Substitutions in a minibinder against ribonuclease VapC

A lone tryptophan stands out among the residues of this site, its broad ring carried on a helix alongside a phenylalanine. The target is ribonuclease VapC from an unclassified Novosphingobium, and the binder is a helical protein of 82 residues. Every structure and every judgment about binding here is computed rather than measured.

Target sequence: MIILDASVAVKWFIREISSDEADRLLGSAEPLFAPDLFVIEVAAALVRKANMDKSNRSASEAGLASFGEMLAHDVVRIEATRIPDMMAASRLALDLGHPLKDCIYLALAMKMGCELLTCDLRFATKARGTWTKIRVLEG

Starting binder: MPPLTEEEYEELIELAHEFRKEHGLEDSEFTILLFQLRLYFRRGDDGEEYFEELLKEEPEAGQIVKDFKEENSAFFERYRRR

A model of the two together, with the target as the first chain:
């Protein structure tokens, strides 16, 4: 089981050099999970791409459609963030001195006892003292 | 049917990238191909039934997968013979 940070999944829809490494996750047998915040973050990245440059409108709409397919088919399974989950994430964020949203992913990985995959090396370095099952997707 | 090995998954992703390059797939088409291949192999023995349903329900996505399967038939034949 792997918890996906939105930064990893965005590479499937906004293509860049590190996207090839993210594609290998789709070939893996490992079940992929994410918190409900993931849905907002990926969609927001695609909307932001179009809003920054109108020539991206068609590509962003296609990316949103593909993302909808991903969610509809449980390619990444979404876990609801309940009040206790948010409180646990808030504690982590206060303890690490780090923004809450990254700690929501960390809290889910800890709760499920599984690996967190992120593109954020700085976050991973800060968090490894608390959770050793963190992998960074390098690109 | 046993799941694909890690090596088989790596081969599949490489074949998908080659297919993308040869056919000039747009980013959204390539992403759909990858998602559908993942879903196909996760169904194991039911993968062909899933594919036939995909062709009926989502013919554009189904056609991309169909073309990929035909071009890479050796990979799919090895999987089915396991």
């Amino acid at each position: 089981m792997i918890i996906l940070d939105a930064s990893v999944a965005v590479k499937w829809f906004i293509r860049e050099i590190s996207s090839d490494e993210a594609d290998r996750l789709l070939g893996s047998a490992e079940p992929l999970f994410a918190p409900d915040l993931f849905v907002i973050e990926v969609a927001a990245a695609l909307v932001r791409k179009a809003n920054m440059d109108k020539s991206n409108r068609s590509a962003s709409e296609a990316g949103l459609a593909s993302f909808g397919e991903m969610l509809a088919h449980d390619v990444v399974r979404i876990e609801a963030t309940r009040i206790p989950d948010m409180m646990a994430a808030s504690r982590l964020a206060l303890d690490l001195g780090h923004p809450l949203k990254d700690c929501i992913y960390l809290a889910l990985a800890m709760k499920m006892g599984c690996e967190l995959l992120t593109c954020d090396l700085r976050f991973a370095t800060k968090a490894r003292g608390t959770w050793t099952k963190i992998r960074v997707l390098e690109g | 049917m046993p799941p694909l090995t890690e090596e088989e998954y790596e081969e599949l992703i490489e074949l998908a990238h080659e297919f993308r390059k040869e056919h000039g797939l747009e980013d959204s088409e390539f992403t759909i191909l990858l998602f559908q291949l993942r879903l196909y192999f996760r169904r194991g023995d039911d993968g062909e039934e899933y594919f036939e349903e995909l062709l009926k329900e989502e013919p554009e996505a189904g056609q991309i997968v169909k073309d990929f399967k035909e071009e890479n038939s050796a990979f799919f034949e090895r999987y089915r013979r396991r």

The starting binder has no reliable predicted placement on the target. Each mutant is made from the working design, the best so far, and compared with it. Substitutions are always in the binder.

1. The mutant combining Y9W in helix 1 with R38E in helix 2 is predicted to bind worse. It enlarges one aromatic ring and reverses one charge. Neither parent nor mutant settles convincingly on the target, so contacts cannot explain the result or divide it between the substitutions. Both are dropped.

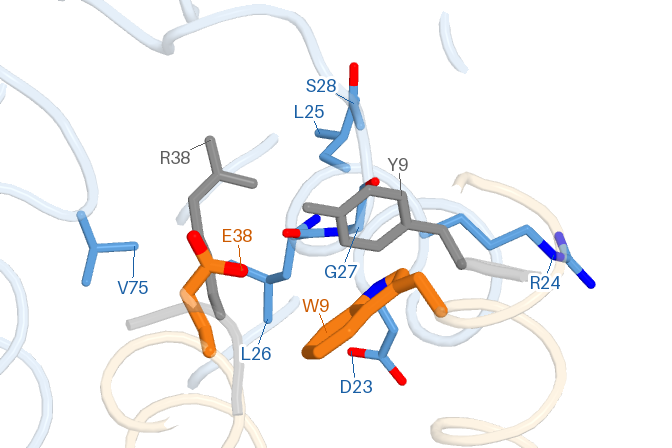
Y9W and R38E with target residues Asp23 to Ser28 and Val75, showing old side chains in gray, new ones in orange and target residues in blue. The close-ups each come from a single predicted structure, whose polar contacts are dashed; the description keeps to bonds found in a majority of the models.

2. On this prediction, D27Q in helix 2 would make binding much stronger. A well-defined complex appears, in which Gln27 hydrogen-bonds to the backbone of the target's Trp12 and lies against Trp12, Phe13 and Arg15. Glutamine is longer than aspartate, uncharged and able to donate a hydrogen bond, which probably suits this partly aromatic patch. D27Q enters the working design.

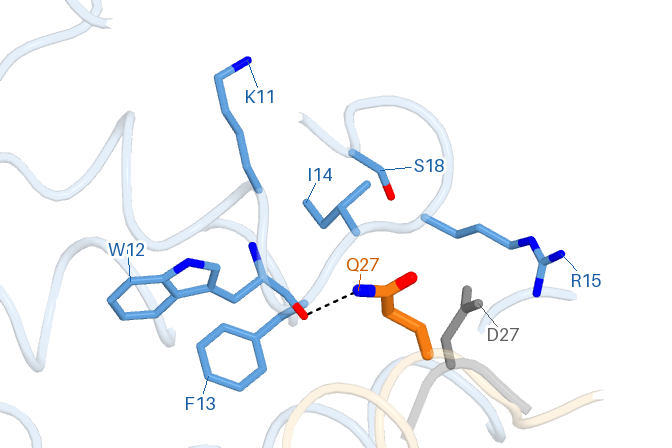
D27Q with the target's Trp12, Phe13, Arg15 and Ser18.

3. The computed effect of T31G on binding is strongly negative. Thr31, a turn along from Gln27, also hydrogen-bonds to the target's Trp12 backbone, and it touches the target's Phe13 and Leu26. With glycine, the complex is no longer placed reliably. Removing the hydroxyl and methyl groups probably costs both polar and nonpolar contact, and glycine may also loosen the helix. Thr31 stays.

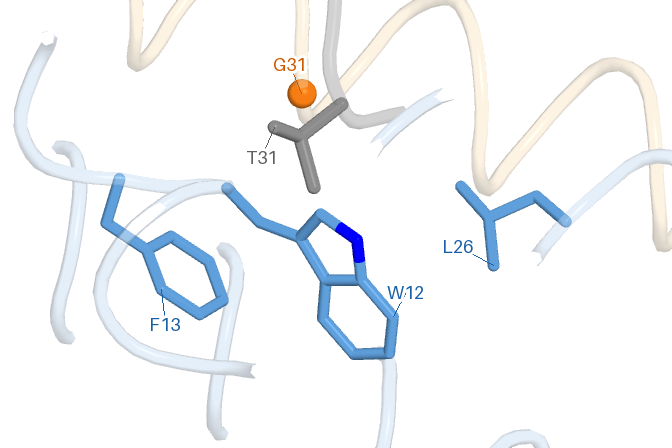
T31G with the target's Trp12, Phe13 and Leu26.

4. In the model, Q27Y renders the binder far less sticky toward the target. Glutamine's hydrogen bond and its fit against the target's Trp12, Phe13 and Arg15 give way to an uncertain arrangement. An aromatic ring might seem a natural partner here, but tyrosine is probably too bulky and rigid to reach the backbone as the amide does. Gln27 stays.

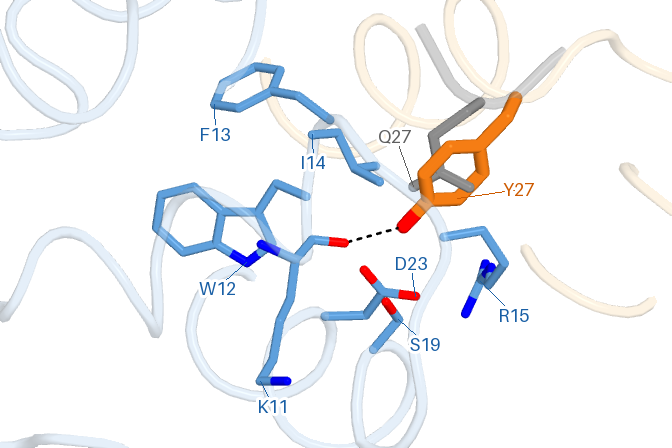
Q27Y with the target's Trp12, Phe13, Arg15 and Asp23.

5. For Y50A in helix 3, the predicted verdict is highly detrimental. Tyr50 only grazes the target's His73, and alanine makes no lasting contact. Elsewhere, the binder's Tyr9, Ile32 and Arg38 lose contacts with the target's Ser28, Ser66 and Gly27 respectively, while Ile13, Phe30 and Arg42 gain others. So faint a direct contact hardly explains the loss; the ring may instead support the binder's own fold. Tyr50 is kept.

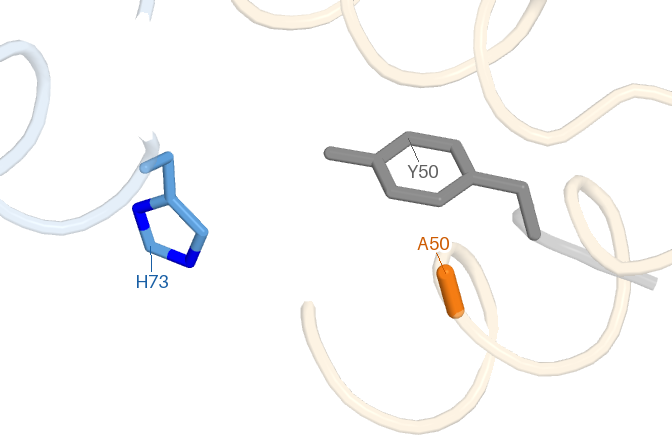
Y50A with the target's His73.

6. L39E in helix 2 would, by this prediction, make binding much weaker. Leu39 rests against the target's His73 and Val75, whereas the glutamate mutant has no dependable docking position. A carboxylate pressed against valine would give up water with little in return, which is a likely cause. Leu39 remains.

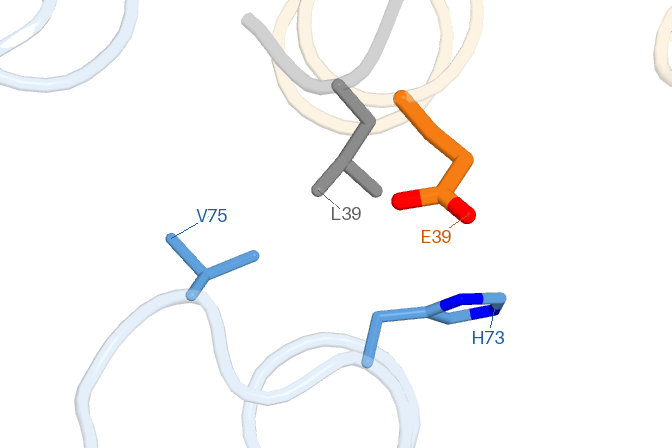
L39E with the target's His73 and Val75.

7. The joint effect of E10M in helix 1 and E58S in a loop is predicted to be strongly negative. Glu10 forms a salt bridge with the target's Arg24. Glu58 hydrogen-bonds to the target's His73, though it also sits near the like-charged Glu69. Without these two carboxylates the placement becomes unreliable. Either change could be responsible, and neither is kept.

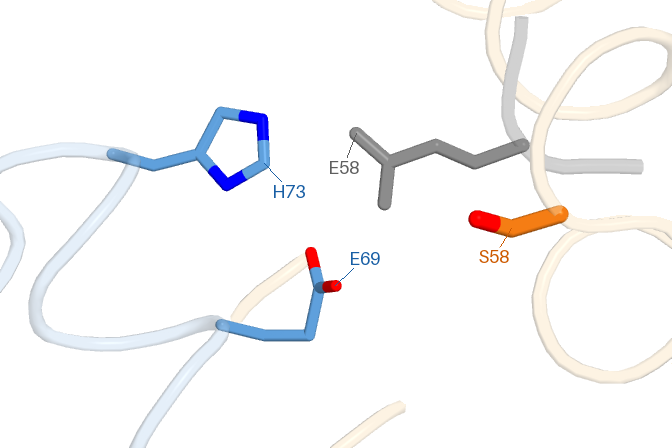
E58S with the target's Glu69 and His73.

8. As modelled, Y50H leaves the binder much less sticky. Histidine offers a smaller, more polar ring that does not hold tyrosine's light contact with the target's His73. The binder's Ile32 and Arg38 lose the same contacts as with alanine, and Tyr9 slips off the target's Arg24, despite gains at Ile13 and Arg42. A ring alone appears insufficient, and Tyr50 stays.

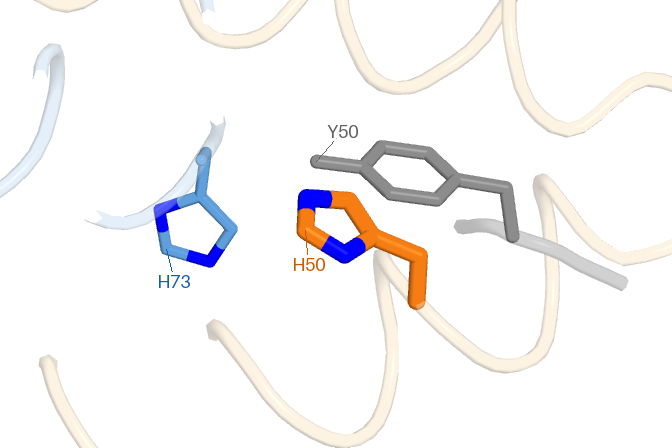
Y50H with the target's His73.

9. The computed verdict on F35V in helix 2 is detrimental. Phe35 spans the target's Leu26, Glu69, Met70 and Val75, linking stretches far apart in sequence. Valine reaches only Leu26. Contacts along the binder's helix 1 also shift, with Tyr9 moving toward the target's Ala29. Valine is still hydrophobic but probably too short to cover this patch, so Phe35 is retained.

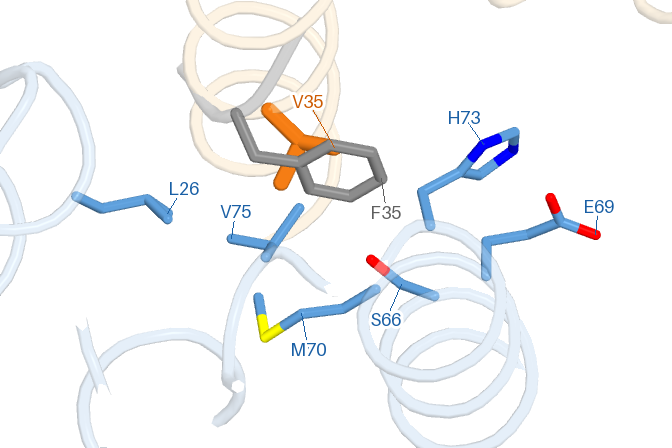
F35V with the target's Leu26, Glu69, Met70 and Val75.

10. Together, Q27E and R38K would make predicted binding much weaker, although both look conservative. Gln27 bonds to the target's Trp12 backbone, while Arg38 hydrogen-bonds to the backbone of the target's Leu25, Leu26, Ser28 and Glu30. The mutant has no trustworthy placement. Glutamate lacks the amide's donor group, and lysine cannot spread hydrogen bonds as widely as arginine, so either could be at fault. Both are discarded.

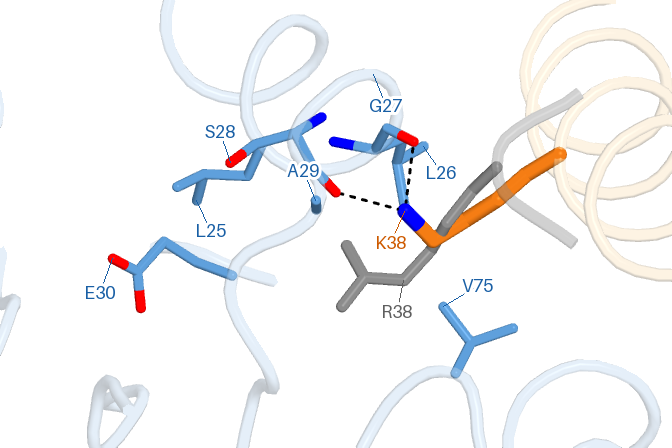
R38K with target residues Leu25 to Glu30 and Val75.

11. The modelled effect of R38G is strongly negative. Glycine removes arginine's network of backbone bonds, along with its packing against the target's Gly27, Ser28, Leu32 and Val75, and the complex becomes ill-defined. Arginine's guanidinium group is well suited to the carbonyls typically exposed where a helix ends, as the target's does here. This single substitution supports reading Arg38 as an anchor, and it stays.

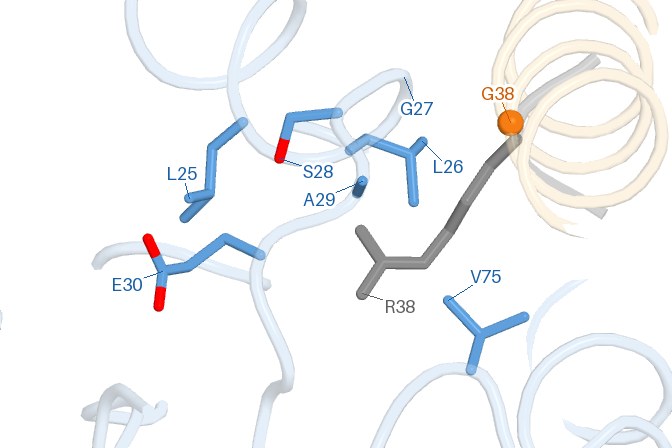
R38G, laid onto the earlier design's pose, with target residues Leu25 to Glu30 and Val75.

12. In the prediction, Y50Q makes the binder less sticky, though less severely than alanine or histidine does. Glutamine has no persistent target contact, and the binder's Arg42 again gains a hydrogen bond to the target's His73 backbone. The contacts do little to explain this outcome. All three replacements fall short of tyrosine, which fits a structural role without proving one. Tyr50 remains.

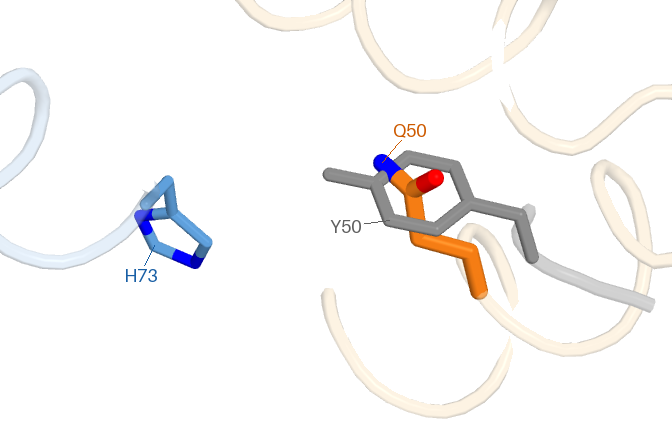
Y50Q with the target's His73.

13. For H17F in helix 1, the predicted verdict is highly beneficial. His17 touches and hydrogen-bonds to the target's Asp23, while Phe17 instead lies against the target's Asp20 and Arg24. The binder's Glu14 gains a salt bridge to Arg24, Ile13 reaches the target's Gly27, and Tyr9 moves from Arg24 and Gly27 to Ala29. Charged side chains have nonpolar stems, and covering these with a flat ring may be worth more than the lost hydrogen bond. H17F joins the working design.

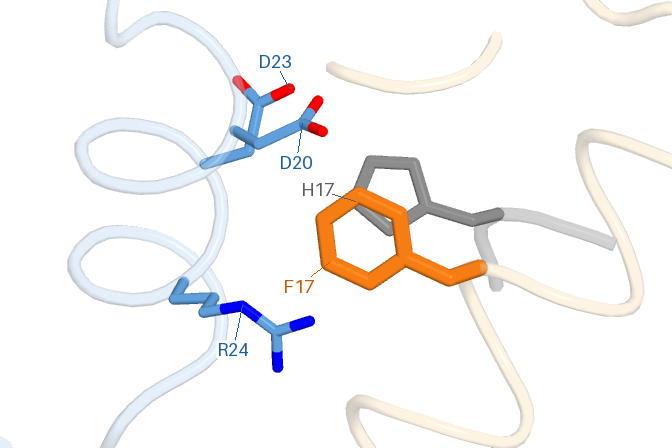
H17F with the target's Asp20, Asp23 and Arg24.

14. On this prediction, L39Y would make binding much weaker. Tyrosine keeps leucine's contact with the target's His73 but loses Val75, and the binder's nearby Phe35 comes off the target's Leu26. The larger ring seems to fit poorly and disturb its neighbour. Together with the glutamate result, this suggests a need for a compact, nonpolar side chain. Leu39 stays.

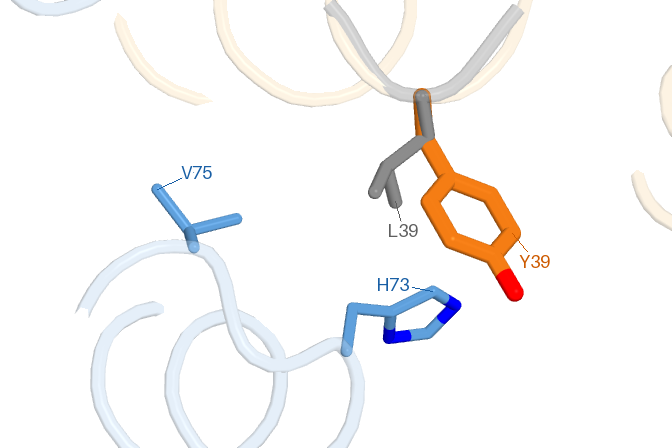
L39Y with the target's His73 and Val75.

15. The computed effect of R20K in helix 1 with E58D in the loop is positive. The binder's Arg20 forms a salt bridge with the target's Asp20 but lies near the positive Arg15, and the binder's Glu58 lies near the target's negative Glu69. Neither shorter replacement keeps a regular target contact. The binder's Gln27 trades a hydrogen bond to Arg15 for contact with the target's Ser18, and Thr31 gains packing on the target's Leu26. Relief of repulsion may outweigh the lost salt bridge, but neither substitution can be credited alone. Both are carried forward.

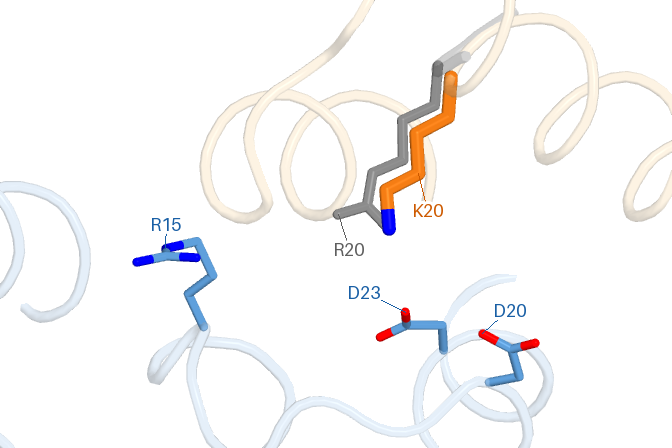
R20K with the target's Arg15, Asp20 and Asp23.

16. In the model, F17N renders the binder far less sticky. Asparagine does not maintain the ring's contacts with the target's Asp20 and Arg24. The salt bridge to Arg24 passes from the binder's Glu14 to Glu10, and Gln27 loses the target's Ser18 and Asp23. A small polar group apparently cannot replace the broad ring, even on this charged surface. Phe17 is kept.

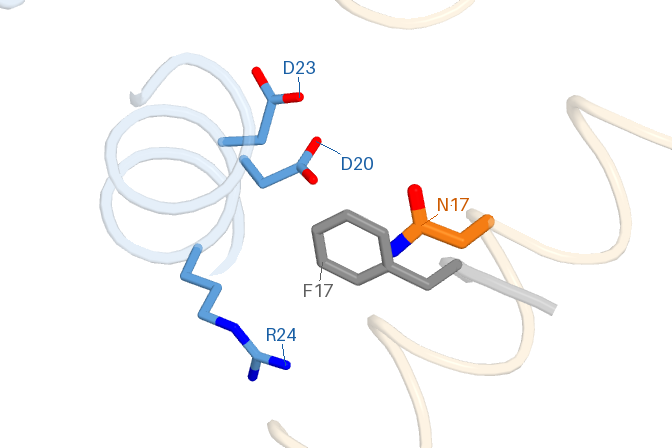
F17N with the target's Asp20, Asp23 and Arg24.

17. The predicted verdict on I13Q with F17T, both in helix 1, is highly detrimental. The binder's Ile13 touches the target's Arg24 and Gly27, but glutamine keeps only Arg24, and Thr17 makes no sustained contact. Glu14 loses its salt bridge, and Gln27 its bond to the target's Trp12 backbone. Losing the ring could account for much of this, as the asparagine mutant suggests, but the two substitutions are not separated. Neither is adopted.

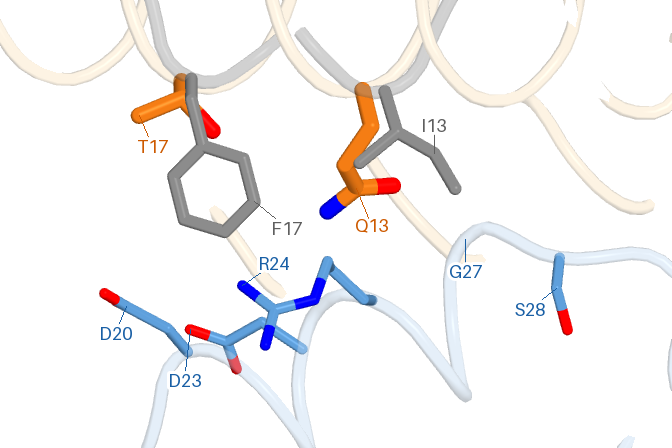
I13Q and F17T with the target's Asp20, Arg24 and Gly27.

The best design overall is mutant 15, carrying H17F, R20K, D27Q and E58D. It is predicted to bind far better than the start, with a confidently modelled interface.

Final binder: MPPLTEEEYEELIELAFEFKKEHGLEQSEFTILLFQLRLYFRRGDDGEEYFEELLKEDPEAGQIVKDFKEENSAFFERYRRR

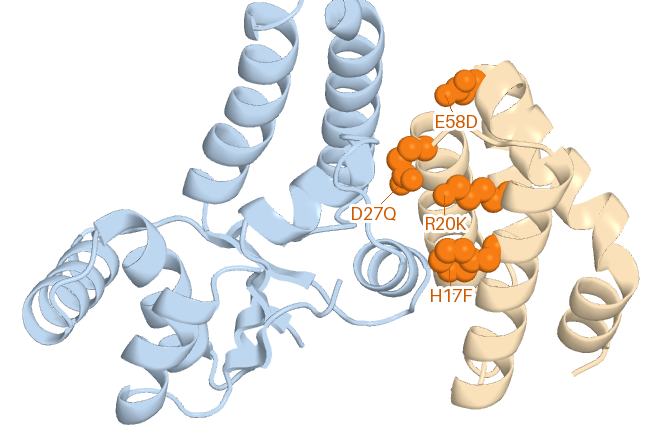
The final complex, with the target in pale blue, the binder in pale orange and side chains that differ from the start as orange spheres.

Against this target, the predictions favor a helix 2 that combines backbone hydrogen bonds with well-sized hydrophobic groups. Binder positions 27 and 31 suit glutamine and threonine, both bonding to the target's Trp12 backbone. Position 38 suits arginine, which reaches the target's backbone from Leu25 to Glu30. Position 35 calls for a broad ring over the target's Leu26 and Met70, and position 39 for a compact leucine against His73 and Val75. The binder's Phe30, Leu34 and Arg42 add contacts but are untested.

On helix 1, the predictions favor phenylalanine at 17, lying on the target's Asp20 and Arg24, with Tyr9, Ile13 and the Glu14 salt bridge alongside. They also favor keeping Tyr50, despite its minimal contact, and, as a pair, the shorter Lys20 and Asp58. They weigh against glycine at 31 or 38, aspartate or tyrosine at 27, glutamate or tyrosine at 39, valine at 35, and small polar side chains at 17.